# Design review of a minibinder against a putative restriction endonuclease

The target was a putative restriction endonuclease domain-containing protein from Spirosomataceae, possibly just one domain of it.

Target sequence: MEAVAEKLYSLEEYFAFCETHEGRFEFVNGEIIEMPGETTTSNRIASNVHFHLRGILEGRPYELYQNSVKLKVEDGRVVRIPDFMVCEEKGDAIKYTTFPILIVEVLSESTAKTDRIDKLREYSHEPSLIYYLMIEQAKCGIEMYTRDGDHLCFEFYDKMEDVIKLPYFNAELPVSAIYKKIVF

Starting binder: SKLRELADEIMEIMEENKENVDEFLEIFKELLEKVSKYKKIVDEEEVVEIVEQFPEEIAELMKKIIEESGGDAALIKQVVKVTIEFLEELRAQ

Modelled complex:
Amino acid sequence: MEAVAEKLYSLEEYFAFCETHEGRFEFVNGEIIEMPGETTTSNRIASNVHFHLRGILEGRPYELYQNSVKLKVEDGRVVRIPDFMVCEEKGDAIKYTTFPILIVEVLSESTAKTDRIDKLREYSHEPSLIYYLMIEQAKCGIEMYTRDGDHLCFEFYDKMEDVIKLPYFNAELPVSAIYKKIVF
Amino acid sequence: SKLRELADEIMEIMEENKENVDEFLEIFKELLEKVSKYKKIVDEEEVVEIVEQFPEEIAELMKKIIEESGGDAALIKQVVKVTIEFLEELRAQ
Repeated sequence: MEAVAEKLYSLEEYFAFCETHEGRFEFVNGEIIEMPGETTTSNRIASNVHFHLRGILEGRPYELYQNSVKLKVEDGRVVRIPDFMVCEEKGDAIKYTTFPILIVEVLSESTAKTDRIDKLREYSHEPSLIYYLMIEQAKCGIEMYTRDGDHLCFEFYDKMEDVIKLPYFNAELPVSAIYKKIVF
Repeated sequence: SKLRELADEIMEIMEENKENVDEFLEIFKELLEKVSKYKKIVDEEEVVEIVEQFPEEIAELMKKIIEESGGDAALIKQVVKVTIEFLEELRAQ
């Protein structure tokens, strides 16, 4: 007796699927995965980061994307939709972006905890990646991974007075800016 | 992914053994502290010693996680942190 094989999609079929179906979908090794809706708190946190960094990075050769924009990683085996990212400037409009430098994911209770394991590995394999932030929305807490050679180094920020240094951008990101108007 | 599957298996075993939650938490928190000292885990004695404190089934899964991650301390740390969060939720039930 043969088991029924799970349908696997090509990357091209994934993009076609997204054009004809409502919702946000990620692509992982041939599987199309529907993403849960974000909370207003999650959206506000991503907006706070976006606003702060846009003010600093305006006029420099970076693209800043929030929500909805697809990021192709793992040589096209994976497409994610991060809550916020800073990417290298590419010039042409496309269905997805690449060359992420900074990625932000706002953590939610509705997301499987183990998804964080997969995302960390996927993003760490992108050579362009310098910063990866996982931001709590239910309490003040930020896990930050920074490129150091072939590895990512971990830091944790849990105080509103903390200031995250982003030397790659010659910039700072205060924790209070991230959580502006957020009530825990 | 295989790391995700291995972590899920550990969490299932813990849920089946809720009475040991405090013991598991103690071991995982110690593991987090030691793993945090390294960028890559390659047969570090102090890490091996902590992994061996787990029941055999969990110890074997943790060894597979270390191998599957290629010894990447950031990935191992994330697995341990997710597991600690799961255990804390179990304890609060």

The site combined a target helix, running from Lys113 to Arg121, with strands bearing Glu143, Tyr145, His151 and Phe154. The helical, 93-residue binder met it mainly through helices 1 and 5. Every residue numbered above 100 below belongs to the target, and all others to the binder. Structures and binding effects alike were computed, not measured.

## 1. Glu68Lys + Lys81Arg + Phe86Arg

Glu68 in helix 4 had formed a salt bridge with Arg121. In helix 5, Lys81 had paired with Glu143, and Phe86 had grazed Lys113. Predicted binding was greatly reduced, and the starting design remained the running best. The variant could not be placed reliably, so its contacts were unknown. Repulsion between Lys68 and Arg121 was one possible cause.

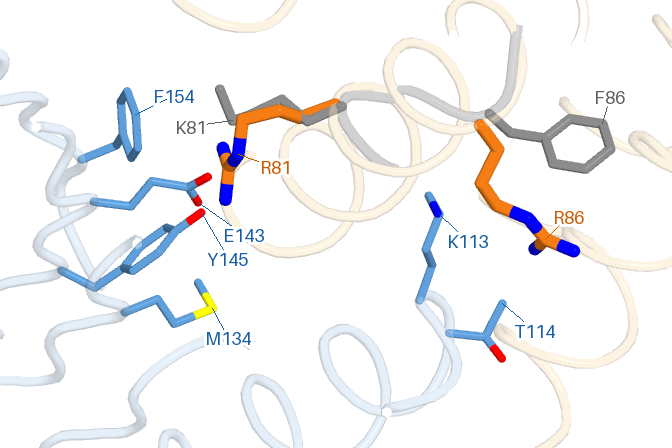
Lys81Arg + Phe86Arg laid onto the earlier pose, with old side chains gray, new ones orange, and target residues including Lys113 and Glu143 blue. Dashes in these pictures mark polar contacts in a single prediction; the text goes by what most predictions agree on, which may be fewer bonds.

## 2. Arg4Gln + Lys39Thr + Lys81Asn

Arg4 in helix 1 had formed salt bridges with Asp115 and Asp118, loop residue Lys39 with Asp148, and Lys81 with Glu143. This step was predicted to weaken binding and was dropped. Gln4 hydrogen-bonded to Thr114 and Asp115, Thr39 rested on His151, and Asn81 hardly reached Glu143. The lost charge pairs probably mattered, though their shares could not be separated.

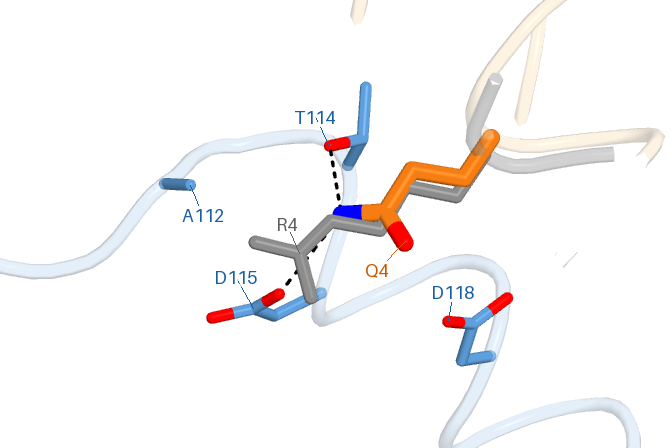
Arg4Gln beside target Thr114, Asp115 and Asp118.

## 3. Asp8Thr + Lys81Phe + Glu89Gln

Asp8 in helix 1 had brushed Thr114, while Lys81 and Glu89 in helix 5 had paired with Glu143 and Lys113. The combination was predicted to be harmful and was set aside. Thr8 stayed peripheral, Phe81 lay against Glu143, Phe154 and Phe156, and Gln89 hydrogen-bonded to Lys113. Added aromatic packing apparently did not make up for the salt bridges.

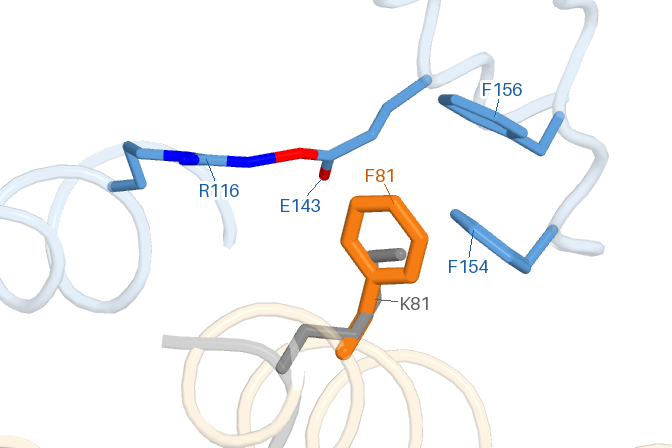
Lys81Phe with target Glu143, Phe154 and Phe156.

## 4. Glu89Asn

Glu89, near the end of helix 5, had offered its carboxylate to Lys113. Predicted binding was reduced, so glutamate stayed. The shorter, neutral Asn89 scarcely met Lys113, and the bridge from Lys81 to Glu143 also disappeared. This suggested that position 89 benefited from negative charge, reach or both.

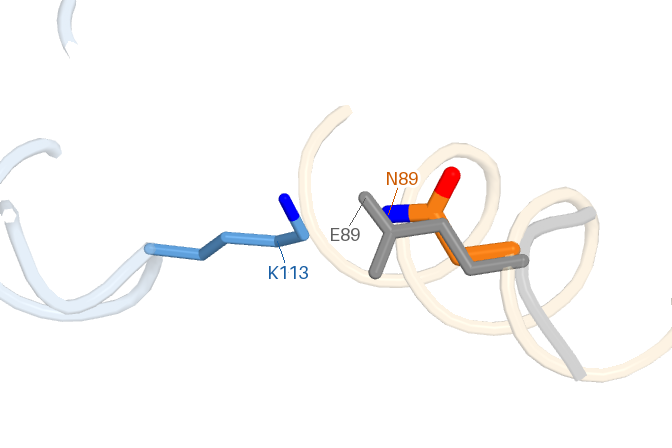
Glu89Asn opposite target Lys113.

## 5. Lys40Tyr

Loop residue Lys40 had leaned on His151. The mutation was predicted to strengthen binding, and the variant became the running best. Tyr40 contacted Asp148, His151 and Cys153 and hydrogen-bonded to Asp148, while Asp8 and Met11 engaged Thr114. The benefit may have come from the ring's broader coverage, the closer seating of helix 1, or both.

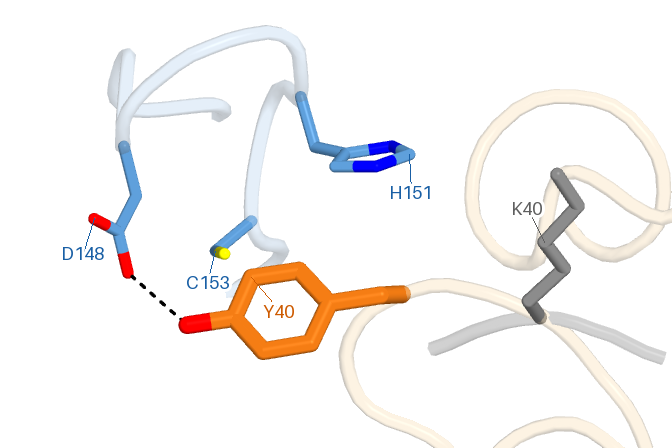
Lys40Tyr near target Asp148, His151 and Cys153, with the old binder laid onto the new pose.

## 6. Arg4Lys + Tyr40Gly + Gln78Val

Arg4 had engaged Thr114, Asp115 and Asp118, and Tyr40 had covered the His151 patch. Gln78 in helix 5 had sat among Arg116, Ile117, Leu120 and Met134, hydrogen-bonding to Tyr145. Predicted binding was improved, and all three mutations were carried forward.

Lys4 kept the Asp115 bridge, Gly40 made almost no contact, and Val78 nestled against Arg116, Ile117 and Leu120. Valine plausibly suited this largely nonpolar patch better than an amide, although no mutation could be credited alone. Tyr40 was evidently dispensable in this combination.

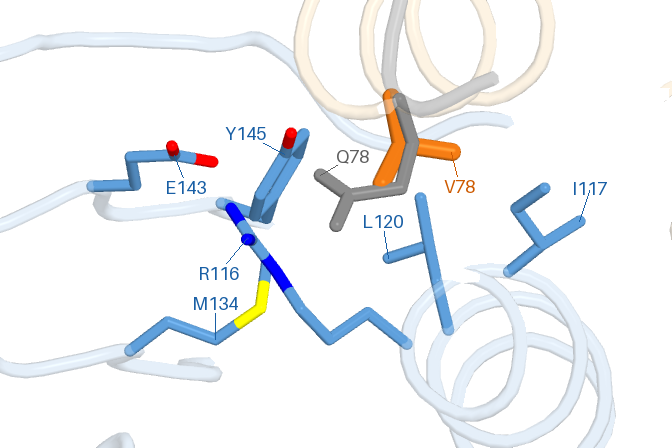
Gln78Val among target Arg116, Ile117, Leu120, Met134 and Tyr145.

## 7. Leu3Tyr

Leu3 in helix 1 had touched Ile117 and Arg121. Predicted binding was essentially unchanged, and leucine was retained. Tyr3 contacted only Arg121, Val82 shifted from Thr114 to Ile117, and Leu75 left Leu120. The interface seemed to absorb the larger ring without profiting from it.

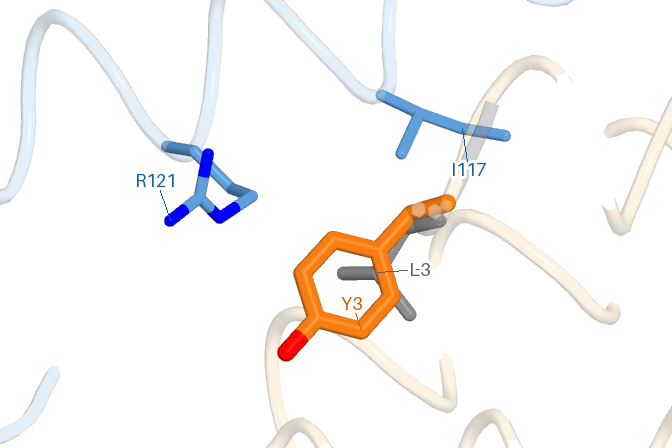
Leu3Tyr next to target Ile117 and Arg121.

## 8. Val78Ala

Val78 had filled the space beside Arg116, Ile117 and Leu120. Trimming it was predicted to weaken binding, so valine stayed. Ala78 only skimmed Ile117 and Leu120, while Met11 lost Thr114 and Ala74 lost Leu152. A lone methyl group was probably too small to cover this hydrophobic surface.

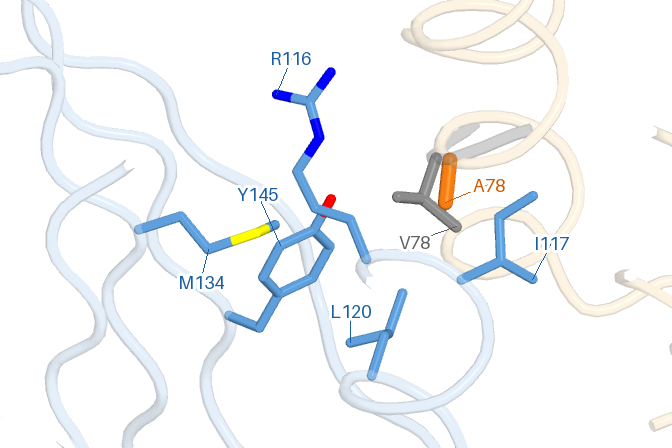
Val78Ala facing target Arg116, Ile117 and Leu120.

## 9. Lys77Arg

Lys77 in helix 5 had lain against Phe154. This mutation was predicted to be helpful and joined the running best. Arg77 preserved that contact and added a salt bridge to Glu143 and a hydrogen bond to Tyr145, although Asp8 lost its bond to Thr114. Fuller engagement of the target's strands was the likely benefit.

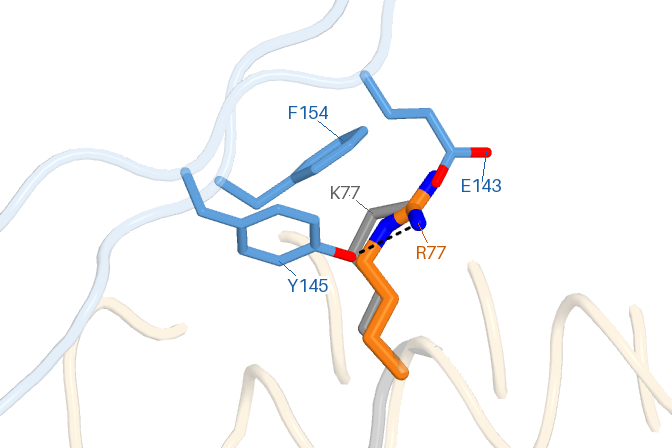
Lys77Arg with target Glu143, Tyr145 and Phe154.

## 10. Gly40Arg + Val78Glu + Val79Tyr

Gly40 had been at the fringe of His151, Val78 in the Leu120 patch, and its neighbor Val79 against Ile117. The step was predicted to weaken binding sharply and was discarded. Arg40 reached His151, and Tyr79 remained on Ile117. Glu78 paired with Arg116 and hydrogen-bonded to Tyr145, but also approached Glu143. Confining a carboxylate near another acid may have cost more than those bonds returned.

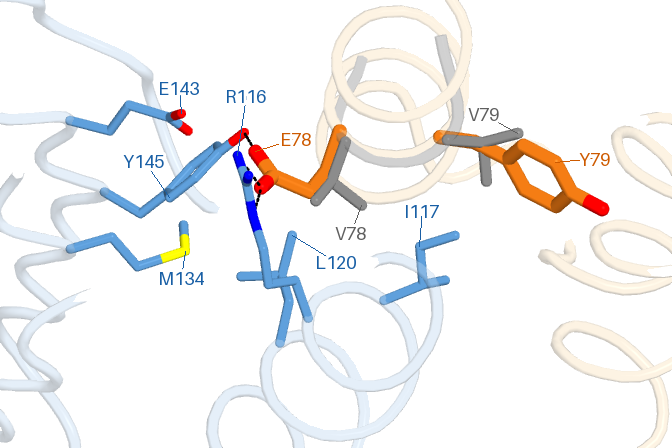
Val78Glu + Val79Tyr amid target Arg116, Ile117, Leu120, Glu143 and Tyr145.

## 11. Lys4Glu

Lys4 had bridged to Asp115 and rested on Thr114 and Asp118. With the charge reversed, predicted binding was reduced, and lysine was kept. Glu4 hydrogen-bonded to Thr114 but gave up the bridge and sat near Asp118. This acidic patch appeared to prefer a positive partner, in keeping with steps 2 and 6.

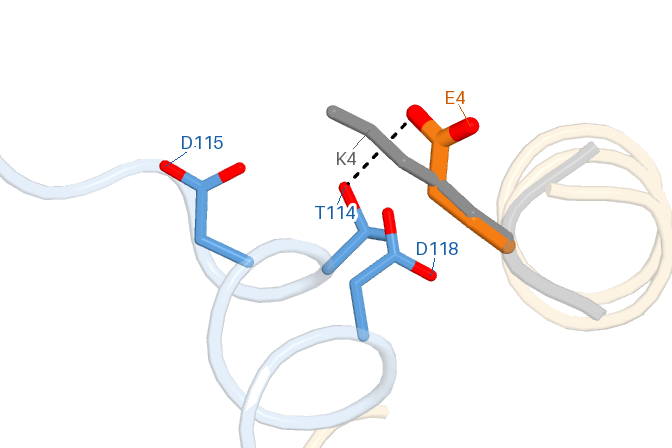
Lys4Glu beside target Thr114, Asp115 and Asp118.

## 12. Ser69Trp

Ser69 in helix 4 had made only glancing contact with Arg121. The mutation was predicted to be very harmful and was not adopted. Trp69 gained no real contact, while neighboring Glu68 lost both its salt bridge and its backbone hydrogen bond to Arg121. The bulky indole probably disturbed that pairing.

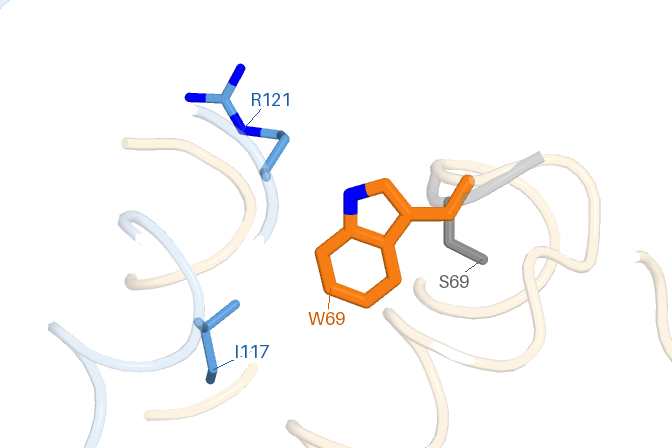
Ser69Trp near target Ile117 and Arg121.

## 13. Ser1His + Lys39Phe + Glu85Gln

N-terminal Ser1 had hydrogen-bonded to Asp118, and Lys39 had touched Cys153. Glu85 in helix 5 had lain against Lys113 and paired with Arg116, close to the acidic Glu136 and Glu143. Predicted binding was greatly reduced, leaving the running best in place.

His1 bonded to Asp118 through its backbone, and Phe39 stayed on Cys153. Gln85 held Arg116 by a hydrogen bond alone. The missing salt bridge was a plausible cause, though it was not tested separately.

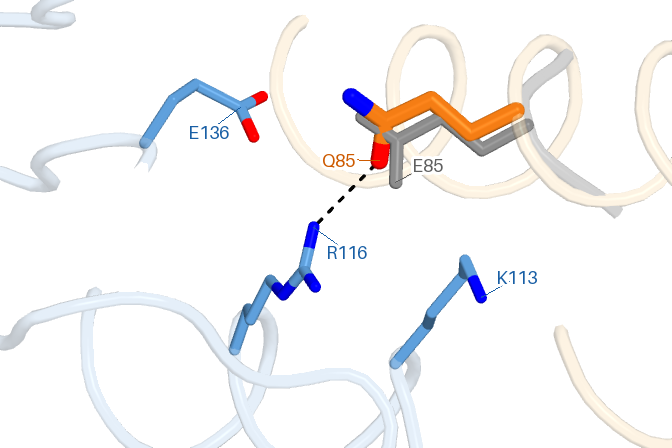
Glu85Gln with target Lys113, Arg116 and Glu136.

## 14. Met11Phe + Leu32Tyr + Arg77Val

Met11 in helix 1 had touched Thr114, and Leu32 in helix 2 had lacked a consistent target partner. Arg77 had engaged Glu143, Tyr145 and Phe154. Together the mutations were predicted to strengthen binding, and all entered the running best.

Phe11 spanned Lys113 and Thr114, Tyr32 reached Phe154, and Val77 sat against Tyr145 and Phe154. Asp8 also regained its bond to Thr114. Broader packing seemed to outweigh the loss of arginine's polar bonds, but valine's own effect was unresolved.

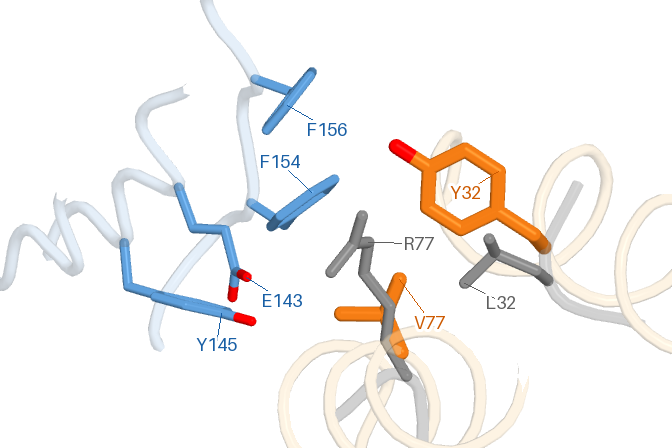
Arg77Val + Leu32Tyr by target Glu143, Tyr145, Phe154 and Phe156.

## 15. Asp72Leu + Glu85Pro + Glu89Tyr

Loop residue Asp72 had hydrogen-bonded to His151, while Glu85 and Glu89 had paired with Arg116 and Lys113. This set was predicted to be severely harmful and was dropped. No dependable arrangement of the complex emerged. Removing the acids could have been responsible, as could proline's tendency to break a helix.

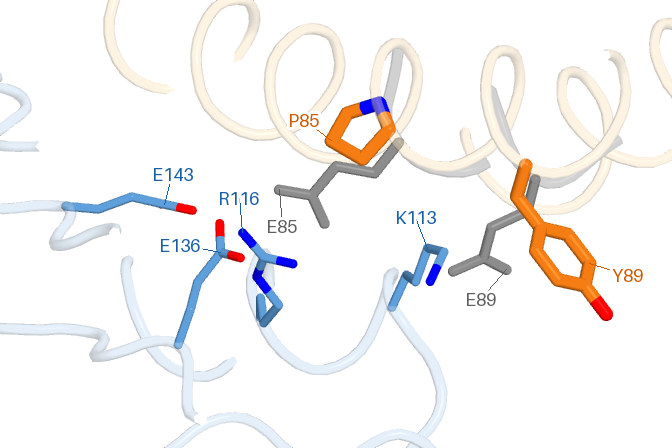
Glu85Pro + Glu89Tyr laid onto the earlier pose, near target Lys113 and Arg116.

## 16. Ile41Ser + Ser69Trp + Glu85Arg

Loop residue Ile41 had rested on His151, Ser69 had bordered Arg121, and Glu85 had bridged to Arg116. Predicted binding was much reduced, and none of the mutations was kept. Ser41 lost contact, and Trp69 met Ile117. Arg85 paired with Glu136 but brought positive charge close to Arg116. Since Ser69Trp alone had been predicted to be very harmful, the share due to Arg85 was uncertain.

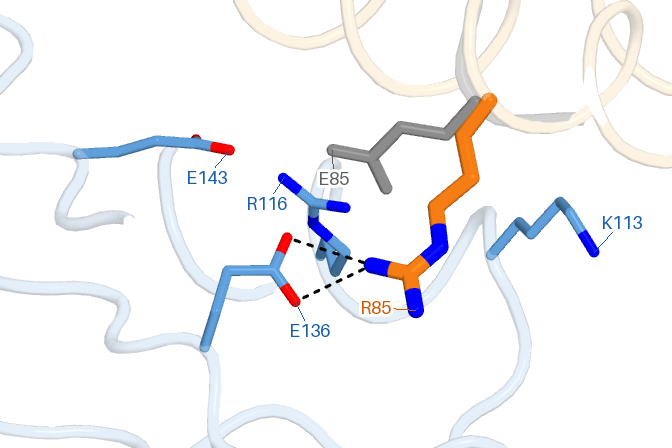
Glu85Arg among target Lys113, Arg116, Glu136 and Glu143.

## 17. Glu68Tyr + Val77Tyr + Glu85His

Glu68 had held Arg121, Val77 had contacted Tyr145 and Phe154, and Glu85 had paired with Arg116. The step was predicted to weaken binding greatly and was discarded. Tyr68 disengaged, and His85 retained only Lys113. Tyr77 kept valine's partners, but Tyr32 lost Phe154. Losing the bridges to both arginines probably contributed, perhaps along with crowding around Phe154.

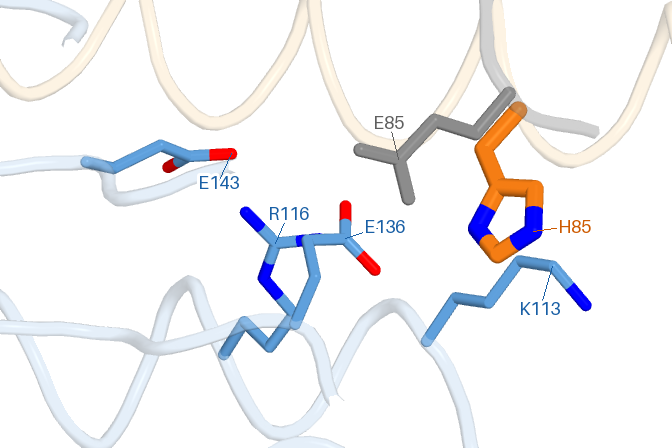
Glu85His alongside target Lys113, Arg116, Glu136 and Glu143.

## The final design

The best design overall came from step 14, and its predicted binding was greatly improved over the start, with a confidently modelled interface. It carried Arg4Lys + Met11Phe + Leu32Tyr + Lys40Gly + Lys77Val + Gln78Val.

Final sequence: SKLKELADEIFEIMEENKENVDEFLEIFKELYEKVSKYKGIVDEEEVVEIVEQFPEEIAELMKKIIEESGGDAALIVVVVKVTIEFLEELRAQ

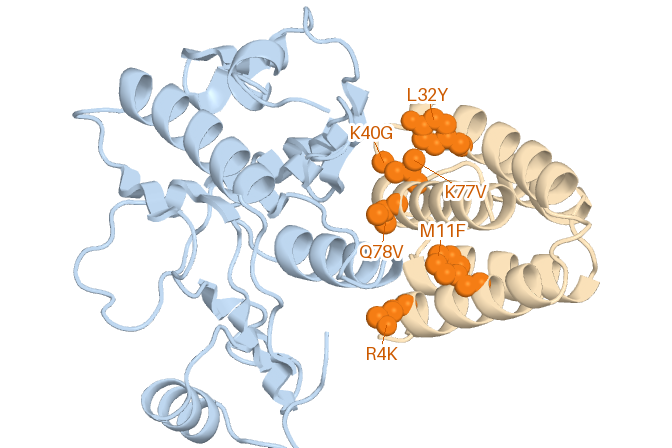
The final complex, with the target pale blue, the binder pale orange, and side chains that differ from the start as orange spheres.

## What the predictions favored

The predictions favored a nonpolar center on helix 5, with Ala74, Leu75, Val77, Val78, Val79 and Val82 covering the surface around target Ile117, Leu120 and Tyr145. Position 78 appeared to need a compact hydrophobic side chain larger than alanine. Position 77 accommodated arginine or, alongside Phe11 and Tyr32, valine. Those aromatic residues extended the packing over target Lys113 and Phe154.

Around this center, the models favored complementary charges: a basic residue at binder position 4 for Asp115, lysine at 81 for Glu143, and glutamates at 68, 85 and 89 for Arg121, Arg116 and Lys113. Single mutations supported this at positions 4 and 89, whereas the evidence at 68, 81 and 85 was indirect or came from combinations. Positions 3 and 40 seemed more permissive.

The predictions argued against neutralizing or reversing those charges and against tryptophan at position 69. Less certainly, they also disfavored an acid at position 78 and proline within helix 5.